# Reshaping a nanobody against a Methanosaeta plasmid stabilization protein

The target is a plasmid stabilization system protein from Methanosaeta sp. PtaU1.Bin112, possibly a single domain of it. The site combines the N-terminal loop, an adjoining strand and a helical face.

Target sequence: MTPYRPALSKKLKAKMEKIYRKDRQLYDALMKKISEILNDPHHYKPLKHDLKGFYRVHIEKSFVMIFSVEENSNIVKFIDLDHHDEIYRRK

Starting nanobody: QVQLQESGGGLVQAGGSLRLSCKASGIIVSKYIMTWYRQAPGKERELVALISIGGSTSTVDSVKGRFTISRDNVQNTVYLEMNNLKPEDTAVYYCNALGFGLGFDYWGQGTQVTVSS

Predicted structure:
């Protein structure tokens, strides 16, 4: 497996910091998923029609992690974390 | 106060072996994504090996089969076992911890590895 370097958006960093203070169990699950993505981002399928090159991964049934993969640099850019219902409202 | 301290670098002949250590204080290494990076003179810092929070490991192709990352949760230390070293492995090696709560991520000061031909 080829590891990828993480890059986290400002928005995601803020959300993760809040979750760390408010819900440690959720924080631990999110960090574990981020780790798994970094070890094998291509285990996940990218979205075809909504956002070219973006991935959505469900976490704890209520949340969706959004990331992209920069193959030229071996970077995974973690973009956002949304609640399941809110992500489906976006067009 | 979070500190990552690398050790175990030095001068070694090609074909030799080294084990780098990254001892952490102020964080628990099993709660962080732990990574080794290296930077050779005149080059950008590059990722070498990663150990996930769950314990899964990965290494870049250029060191696959030669380098192994591991973690000792009792000693709160991450290792990089380097075998069959080559002159192109010459670099400063850095330990990195990624996580949130006490800060975004942390870096050590680095340890020099020099491989002579």
């Amino acid at each position: 497996m080829t590891p990828y370097r993480p890059a986290l958006s400002k928005k995601l960093k803020a959300k993760m910091e809040k979750i760390y203070r408010k819900d440690r169990q959720l924080y631990d699950a999110l960090m574990k998923k981020i780790s798994e993505i970094l070890n094998d981002p291509h285990h996940y399928k990218p979205l075809k029609h909504d956002l070219k090159g973006f991935y959505r991964v469900h976490i704890e049934k209520s949340f969706v992690m959004i990331f992209s993969v920069e193959e030229n640099s071996n970077i995974v850019k973690f973009i956002d974390l949304d609640h399941h219902d809110e992500i489906y409202r976006r067009k | 106060q979070v500190q990552l301290q690398e050790s175990g670098g030095g001068l070694v002949q090609a074909g030799g072996s080294l084990r780098l250590s990254c001892k952490a204080s102020g964080i628990i290494v099993s709660k962080y994504i732990m990574t080794w990076y290296r930077q050779a003179p005149g080059k950008e810092r590059e990722l070498v090996a990663l150990i996930s929070i769950g314990g899964s490991t990965s290494t870049v192709d250029s060191v696959k089969g030669r380098f192994t990352i591991s973690r000792d949760n009792v000693q709160n230390t991450v290792y990089l076992e380097m075998n069959n070293l080559k002159p192109e492995d010459t670099a400063v090696y850095y330990c990195n911890a990624l996580g949130f709560g006490l800060g975004f991520d942390y870096w050590g000061q680095g340890t020099q590895v020099t491989v002579s031909s």

Numbering is sequential along each chain, not by an antibody scheme. All structures and changes in binding come from computation, not experiment.

Initially, the nanobody's framework lay against target P3 and R5, CDR1 and CDR2 covered the helix around target M31 and S35, and CDR3 reached toward target L8 and Y27. Each variant was built on, and compared with, the best design so far: the incumbent.

## 1. F100N + G101A

F100N + G101A, in CDR3, was predicted to weaken binding. F100 had rested against target L8, K13, M16, Y27 and M31, while G101 grazed target Y20. The variant could not be placed reliably. Polar asparagine may suit this largely hydrophobic patch poorly, though alanine could also have restricted the loop.

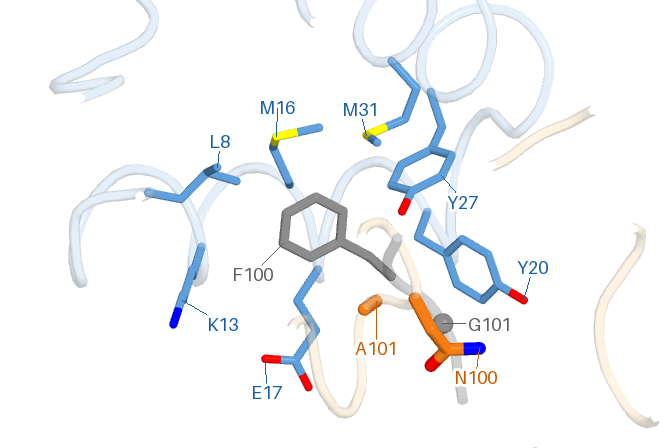
F100N + G101A near target L8, M16, Y27 and M31, with old side chains gray, new ones orange and target residues blue. The close-ups each come from a single predicted structure, whose polar contacts are dashed; the text follows the consensus of the predictions, so the two can differ.

## 2. S56Y + T59R + L98M

The calculation disfavored S56Y + T59R + L98M. In CDR2, S56 had brushed target N39 and T59 the target's N-terminus, while L98 in CDR3 lay against target P6. No dependable pose emerged, so crowding by the larger side chains is only a guess.

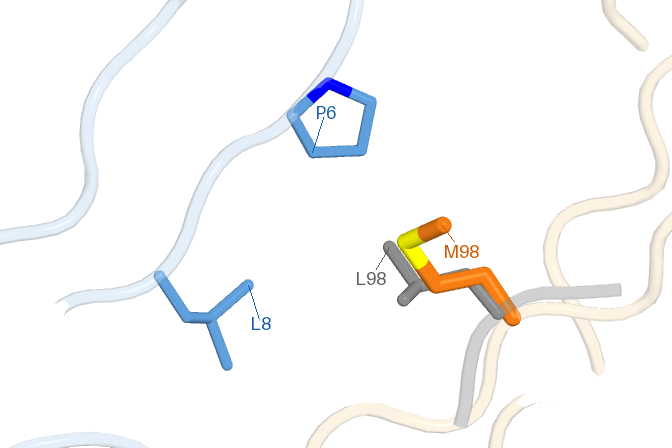
L98M with target P6 and L8.

## 3. L50Y + L98F

L50Y + L98F was predicted to be deleterious. The leucines had met target L38 and P6, respectively, and their aromatic replacements left the binding mode uncertain. Rigid rings may fit these spots less readily.

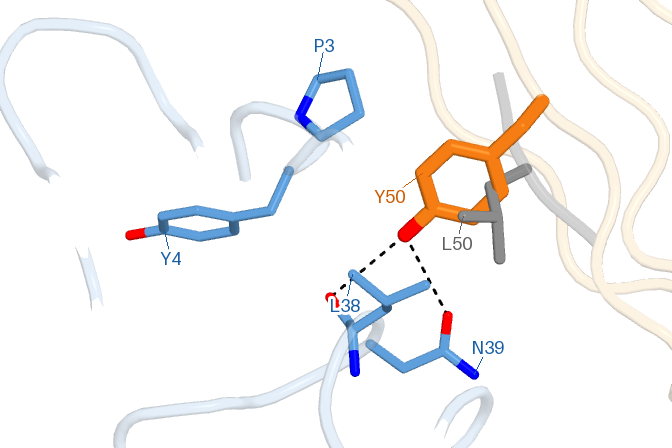
L50Y with target P3, Y4, L38 and N39.

## 4. T57S + T59V

T57S + T59V was predicted to strengthen binding greatly, and became the incumbent. Both CDR2 positions stayed peripheral, S57 skimming target M1 and N39, and V59 target M1, T2 and P3. The gains appeared nearby: nanobody L47 reached target Y4, and L50 added target P3 and N39. Removing a methyl group at 57 and swapping a hydroxyl for a methyl at 59 may have let this surface settle closer, but neither was tested alone.

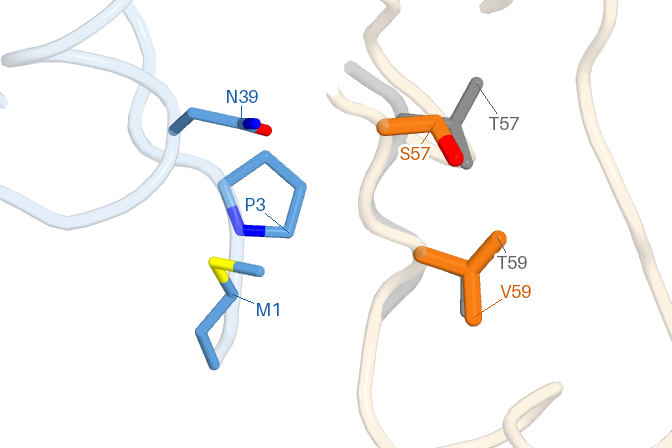
T57S + T59V with target M1, P3 and N39.

## 5. L50I + L98F

L50I + L98F was strongly disfavored by the calculation. Whereas L50 had nestled against target P3, L38 and N39, I50 only grazed P3 and Y4. F98 kept target P6 and added L8, but nanobody I33, L47 and S52 lost packing with target I34, Y4 and S35, respectively. Isoleucine's branching or the new ring may have unseated the surrounding surface.

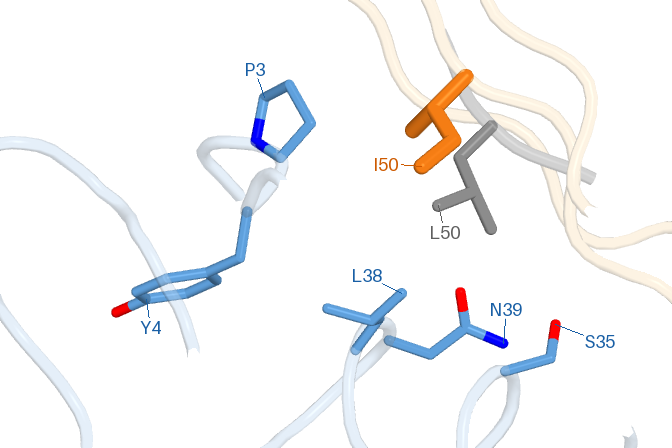
L50I with target P3, Y4, L38 and N39.

## 6. S30R + V59T + G103P

A large loss of binding was predicted for S30R + V59T + G103P. Neither S30 in CDR1 nor G103 in CDR3 had touched the target consistently, and V59 only skimmed its N-terminus. These contacts do not explain the result, and the variant had no reliable pose.

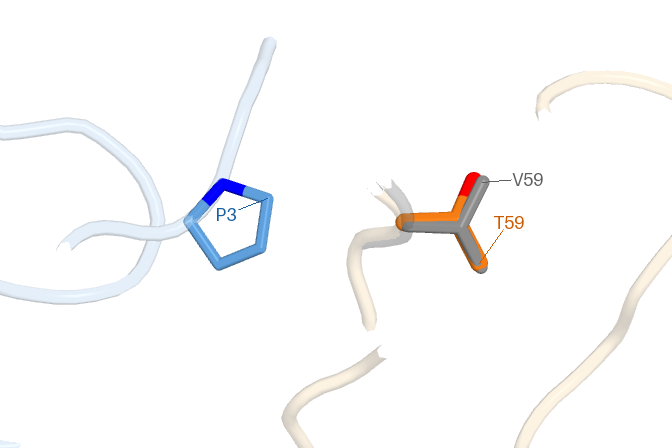
V59T near target P3, with the variant superposed on the earlier pose.

## 7. S52R + I53Q

S52R + I53Q was predicted to be highly deleterious, and its placement was unresolved. In CDR2, S52 had sat against target S35, while I53 covered target M31 and K32 and hydrogen-bonded to S35 through the backbone. Arginine may be too bulky so near the helix, and glutamine is a poorer hydrophobic partner for methionine.

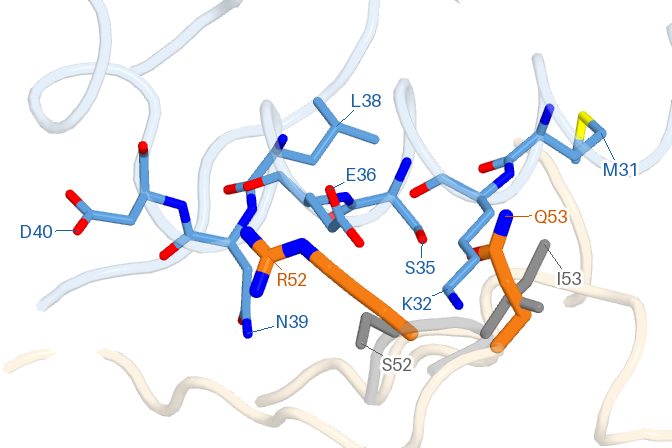
S52R + I53Q near target M31, K32 and S35, with the variant superposed on the earlier pose.

## 8. F100S + L102A

The calculation heavily disfavored F100S + L102A. S100 kept the backbone hydrogen bond to target Y27 but gave up phenylalanine's packing against target L8, M16, M31 and I34. A102, like L102, merely brushed target E17. Nanobody L47 and L50 also lost contacts, suggesting that stripping hydrophobic surface from CDR3 loosened the wider interface.

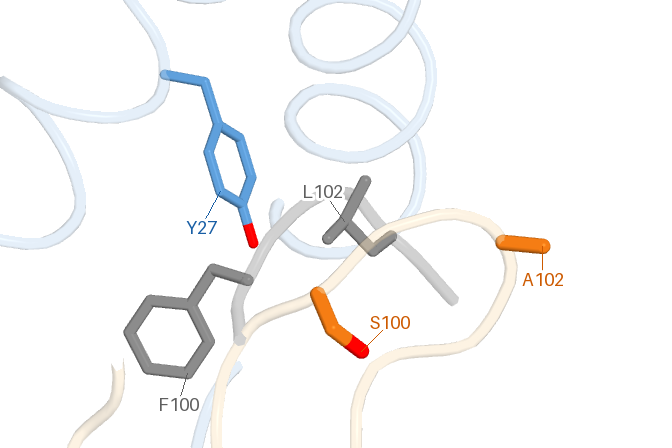
F100S + L102A near target Y27, with the old binder superposed on the new pose.

## 9. S52R + G54S + G101L

S52R + G54S + G101L was predicted to weaken binding sharply. S52 had adjoined target S35, and the glycines had lightly touched target K32 and K13, respectively. No trustworthy complex emerged. Arginine at 52 was again suspect, but the loops may also have needed glycine's flexibility.

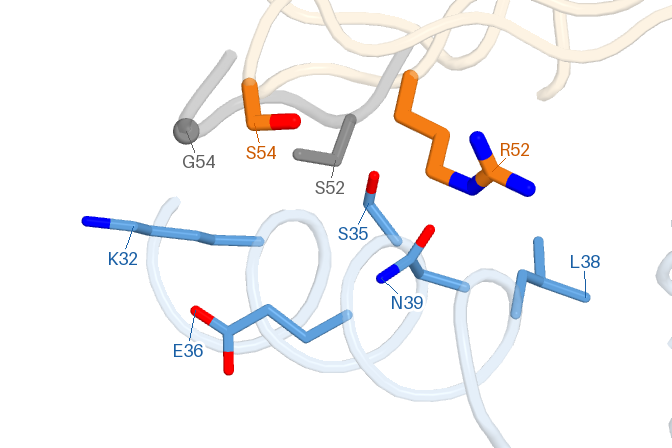
S52R + G54S with target K32, S35 and E36.

## 10. S57T + L102K

S57T + L102K was disfavored by the calculation. Both positions lost their faint contacts, and K102 formed no salt bridge with target E17. Nanobody F100 gained target E17 and Y20, but L47 and L50 surrendered the packing acquired in variant 4. This hints that serine at 57 helped, although the lysine clouds the comparison.

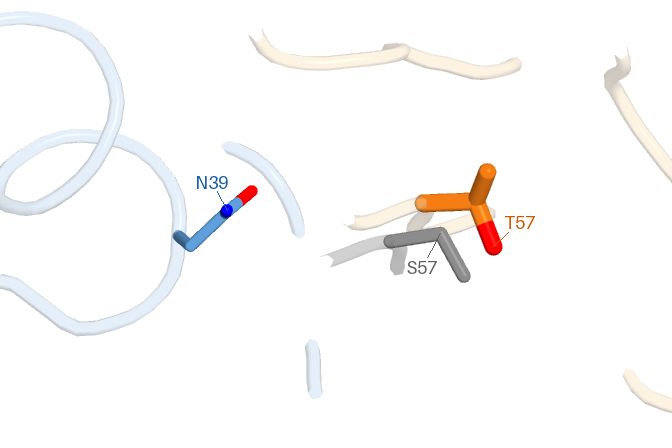
S57T with target N39.

## 11. V59T + G103P

V59T + G103P was predicted to be very deleterious, again without a settled pose. The loss in variant 6 therefore did not require S30R. With V59 marginal and G103 away from the target, the cause may be indirect, such as proline constraining CDR3 or threonine shifting CDR2.

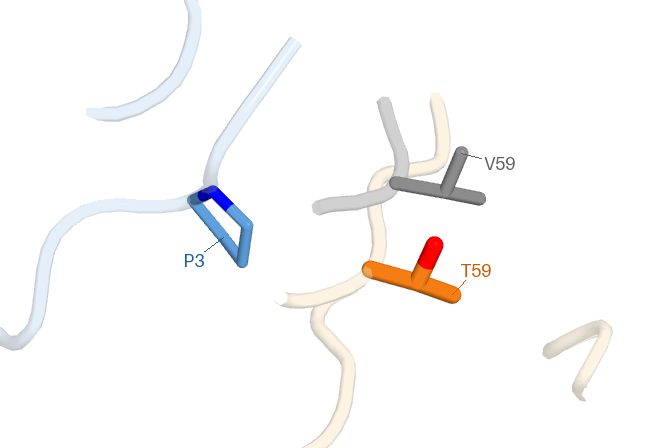
V59T with target P3.

## 12. L98I + F100W

Much weaker binding was predicted for L98I + F100W. L98 had met target P6, and F100 the patch around target L8, M16, M31 and I34. Both replacements were hydrophobic, yet the pose became uncertain, suggesting that shape matters as well.

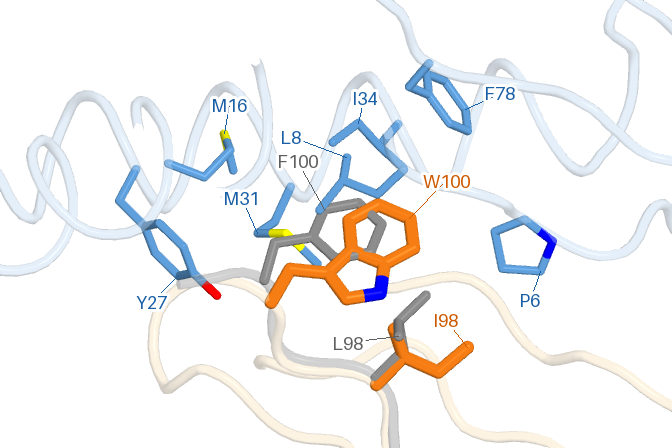
L98I + F100W with target P6, L8, M16, M31 and I34.

## 13. F100V + G103R

F100V + G103R was strongly disfavored, with no credible placement computed. Valine may be too short for the patch that F100 occupied. Alternatively, replacing G103, which had no lasting target contact, may have distorted the loop.

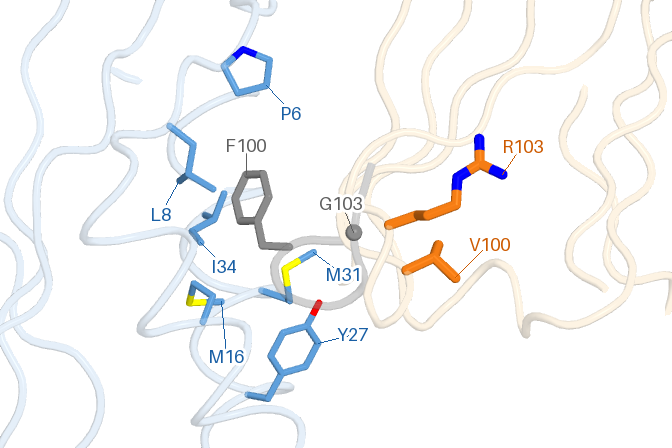
F100V + G103R near target L8, Y27, M31 and I34, with the variant superposed on the earlier pose.

## 14. I33Y + G54W + L98I

I33Y + G54W + L98I was predicted to weaken binding severely. I33 in CDR1 had fitted against target M31, I34, S35 and L38, with G54 near target K32 and L98 against target P6. The new rings may have crowded the helix, but the pose was too uncertain to tell.

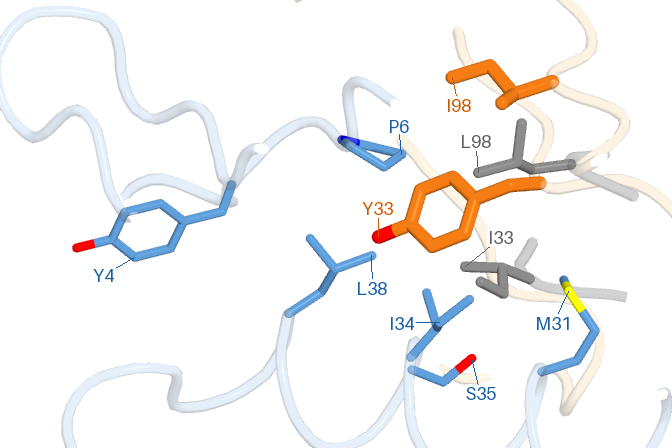
I33Y + L98I with target P6, M31, I34, S35 and L38.

## 15. S56R + G99R

The calculation favored S56R + G99R, making it the incumbent. R56 retained serine's backbone hydrogen bond to target N39, and added a salt bridge to target E36 and packing against M1. R99 lay along target Y27 and M31, which glycine had only grazed, although nanobody I33 lost target I34. Arginine's long aliphatic stem and positive tip plausibly suit a helix bearing both hydrophobic and acidic residues.

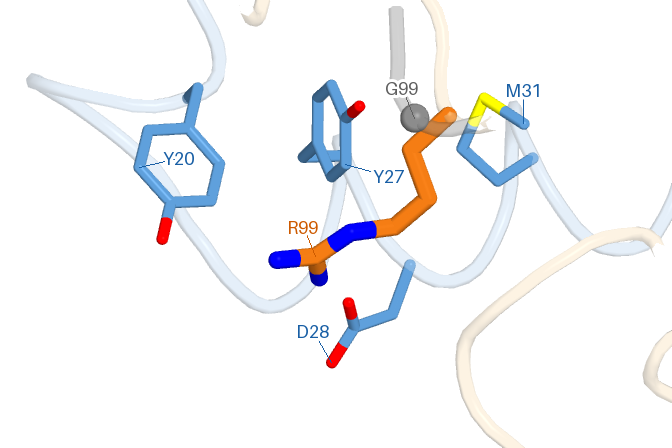
G99R with target Y20, Y27, D28 and M31.

## 16. Y32F + F100L + F104L

Y32F + F100L + F104L was predicted to be beneficial, and replaced the incumbent. Positions 32 and 104 made no persistent target contact before or after. L100 kept target P6, I34 and the backbone hydrogen bond to Y27, but relinquished L8, M16, M31 and F78. Nanobody R99 also lost target M31. These contacts do not explain the gain, and no single substitution can be credited.

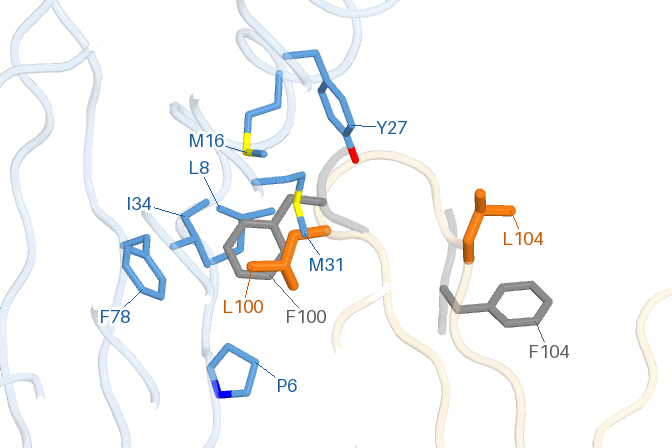
F100L + F104L with target P6, L8, Y27 and I34.

## What this target wants from a binder

The best design carried Y32F + S56R + T57S + T59V + G99R + F100L + F104L. It was predicted to bind far more strongly than the starting nanobody, through a confidently modelled interface.

Final nanobody: QVQLQESGGGLVQAGGSLRLSCKASGIIVSKFIMTWYRQAPGKERELVALISIGGRSSVVDSVKGRFTISRDNVQNTVYLEMNNLKPEDTAVYYCNALRLGLGLDYWGQGTQVTVSS

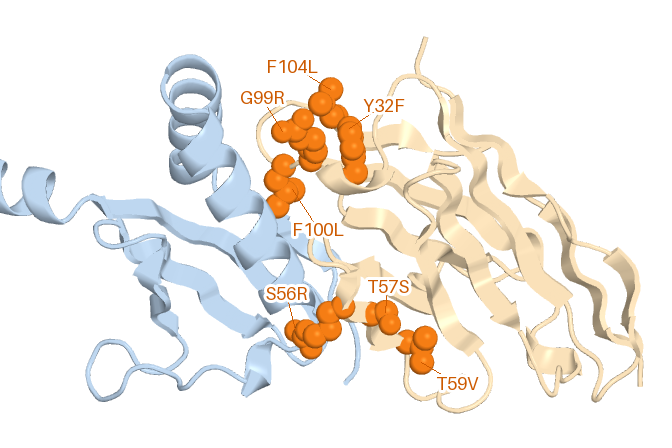
The final complex, with the target pale blue, the binder pale orange and side chains that differ from the start as orange spheres.

The predictions favor an aliphatic core: nanobody I33 and I53 against target M31, L47 and V60 against target P3, L50 against P3 and L38, and L98 against P6. Position 100 appears to need a medium-to-large hydrophobic side chain, leucine or phenylalanine, with a backbone hydrogen bond to target Y27. Nearby, nanobody L102 covered target Y20 and Y27 in the final model.

Around this core, the predictions favor arginines at 56 and 99, which ultimately formed salt bridges with target E36 and D28. Small polar S52 and S58 hydrogen-bonded to target E36 and N39, respectively, and the S57 and V59 pair was favored despite little direct contact.

They argue against replacing L50 or L98, putting arginine at 52, putting a small or polar residue or tryptophan at 100, and replacing the glycines at 54, 101 and 103. Because every substitution came with others, these preferences remain inferences.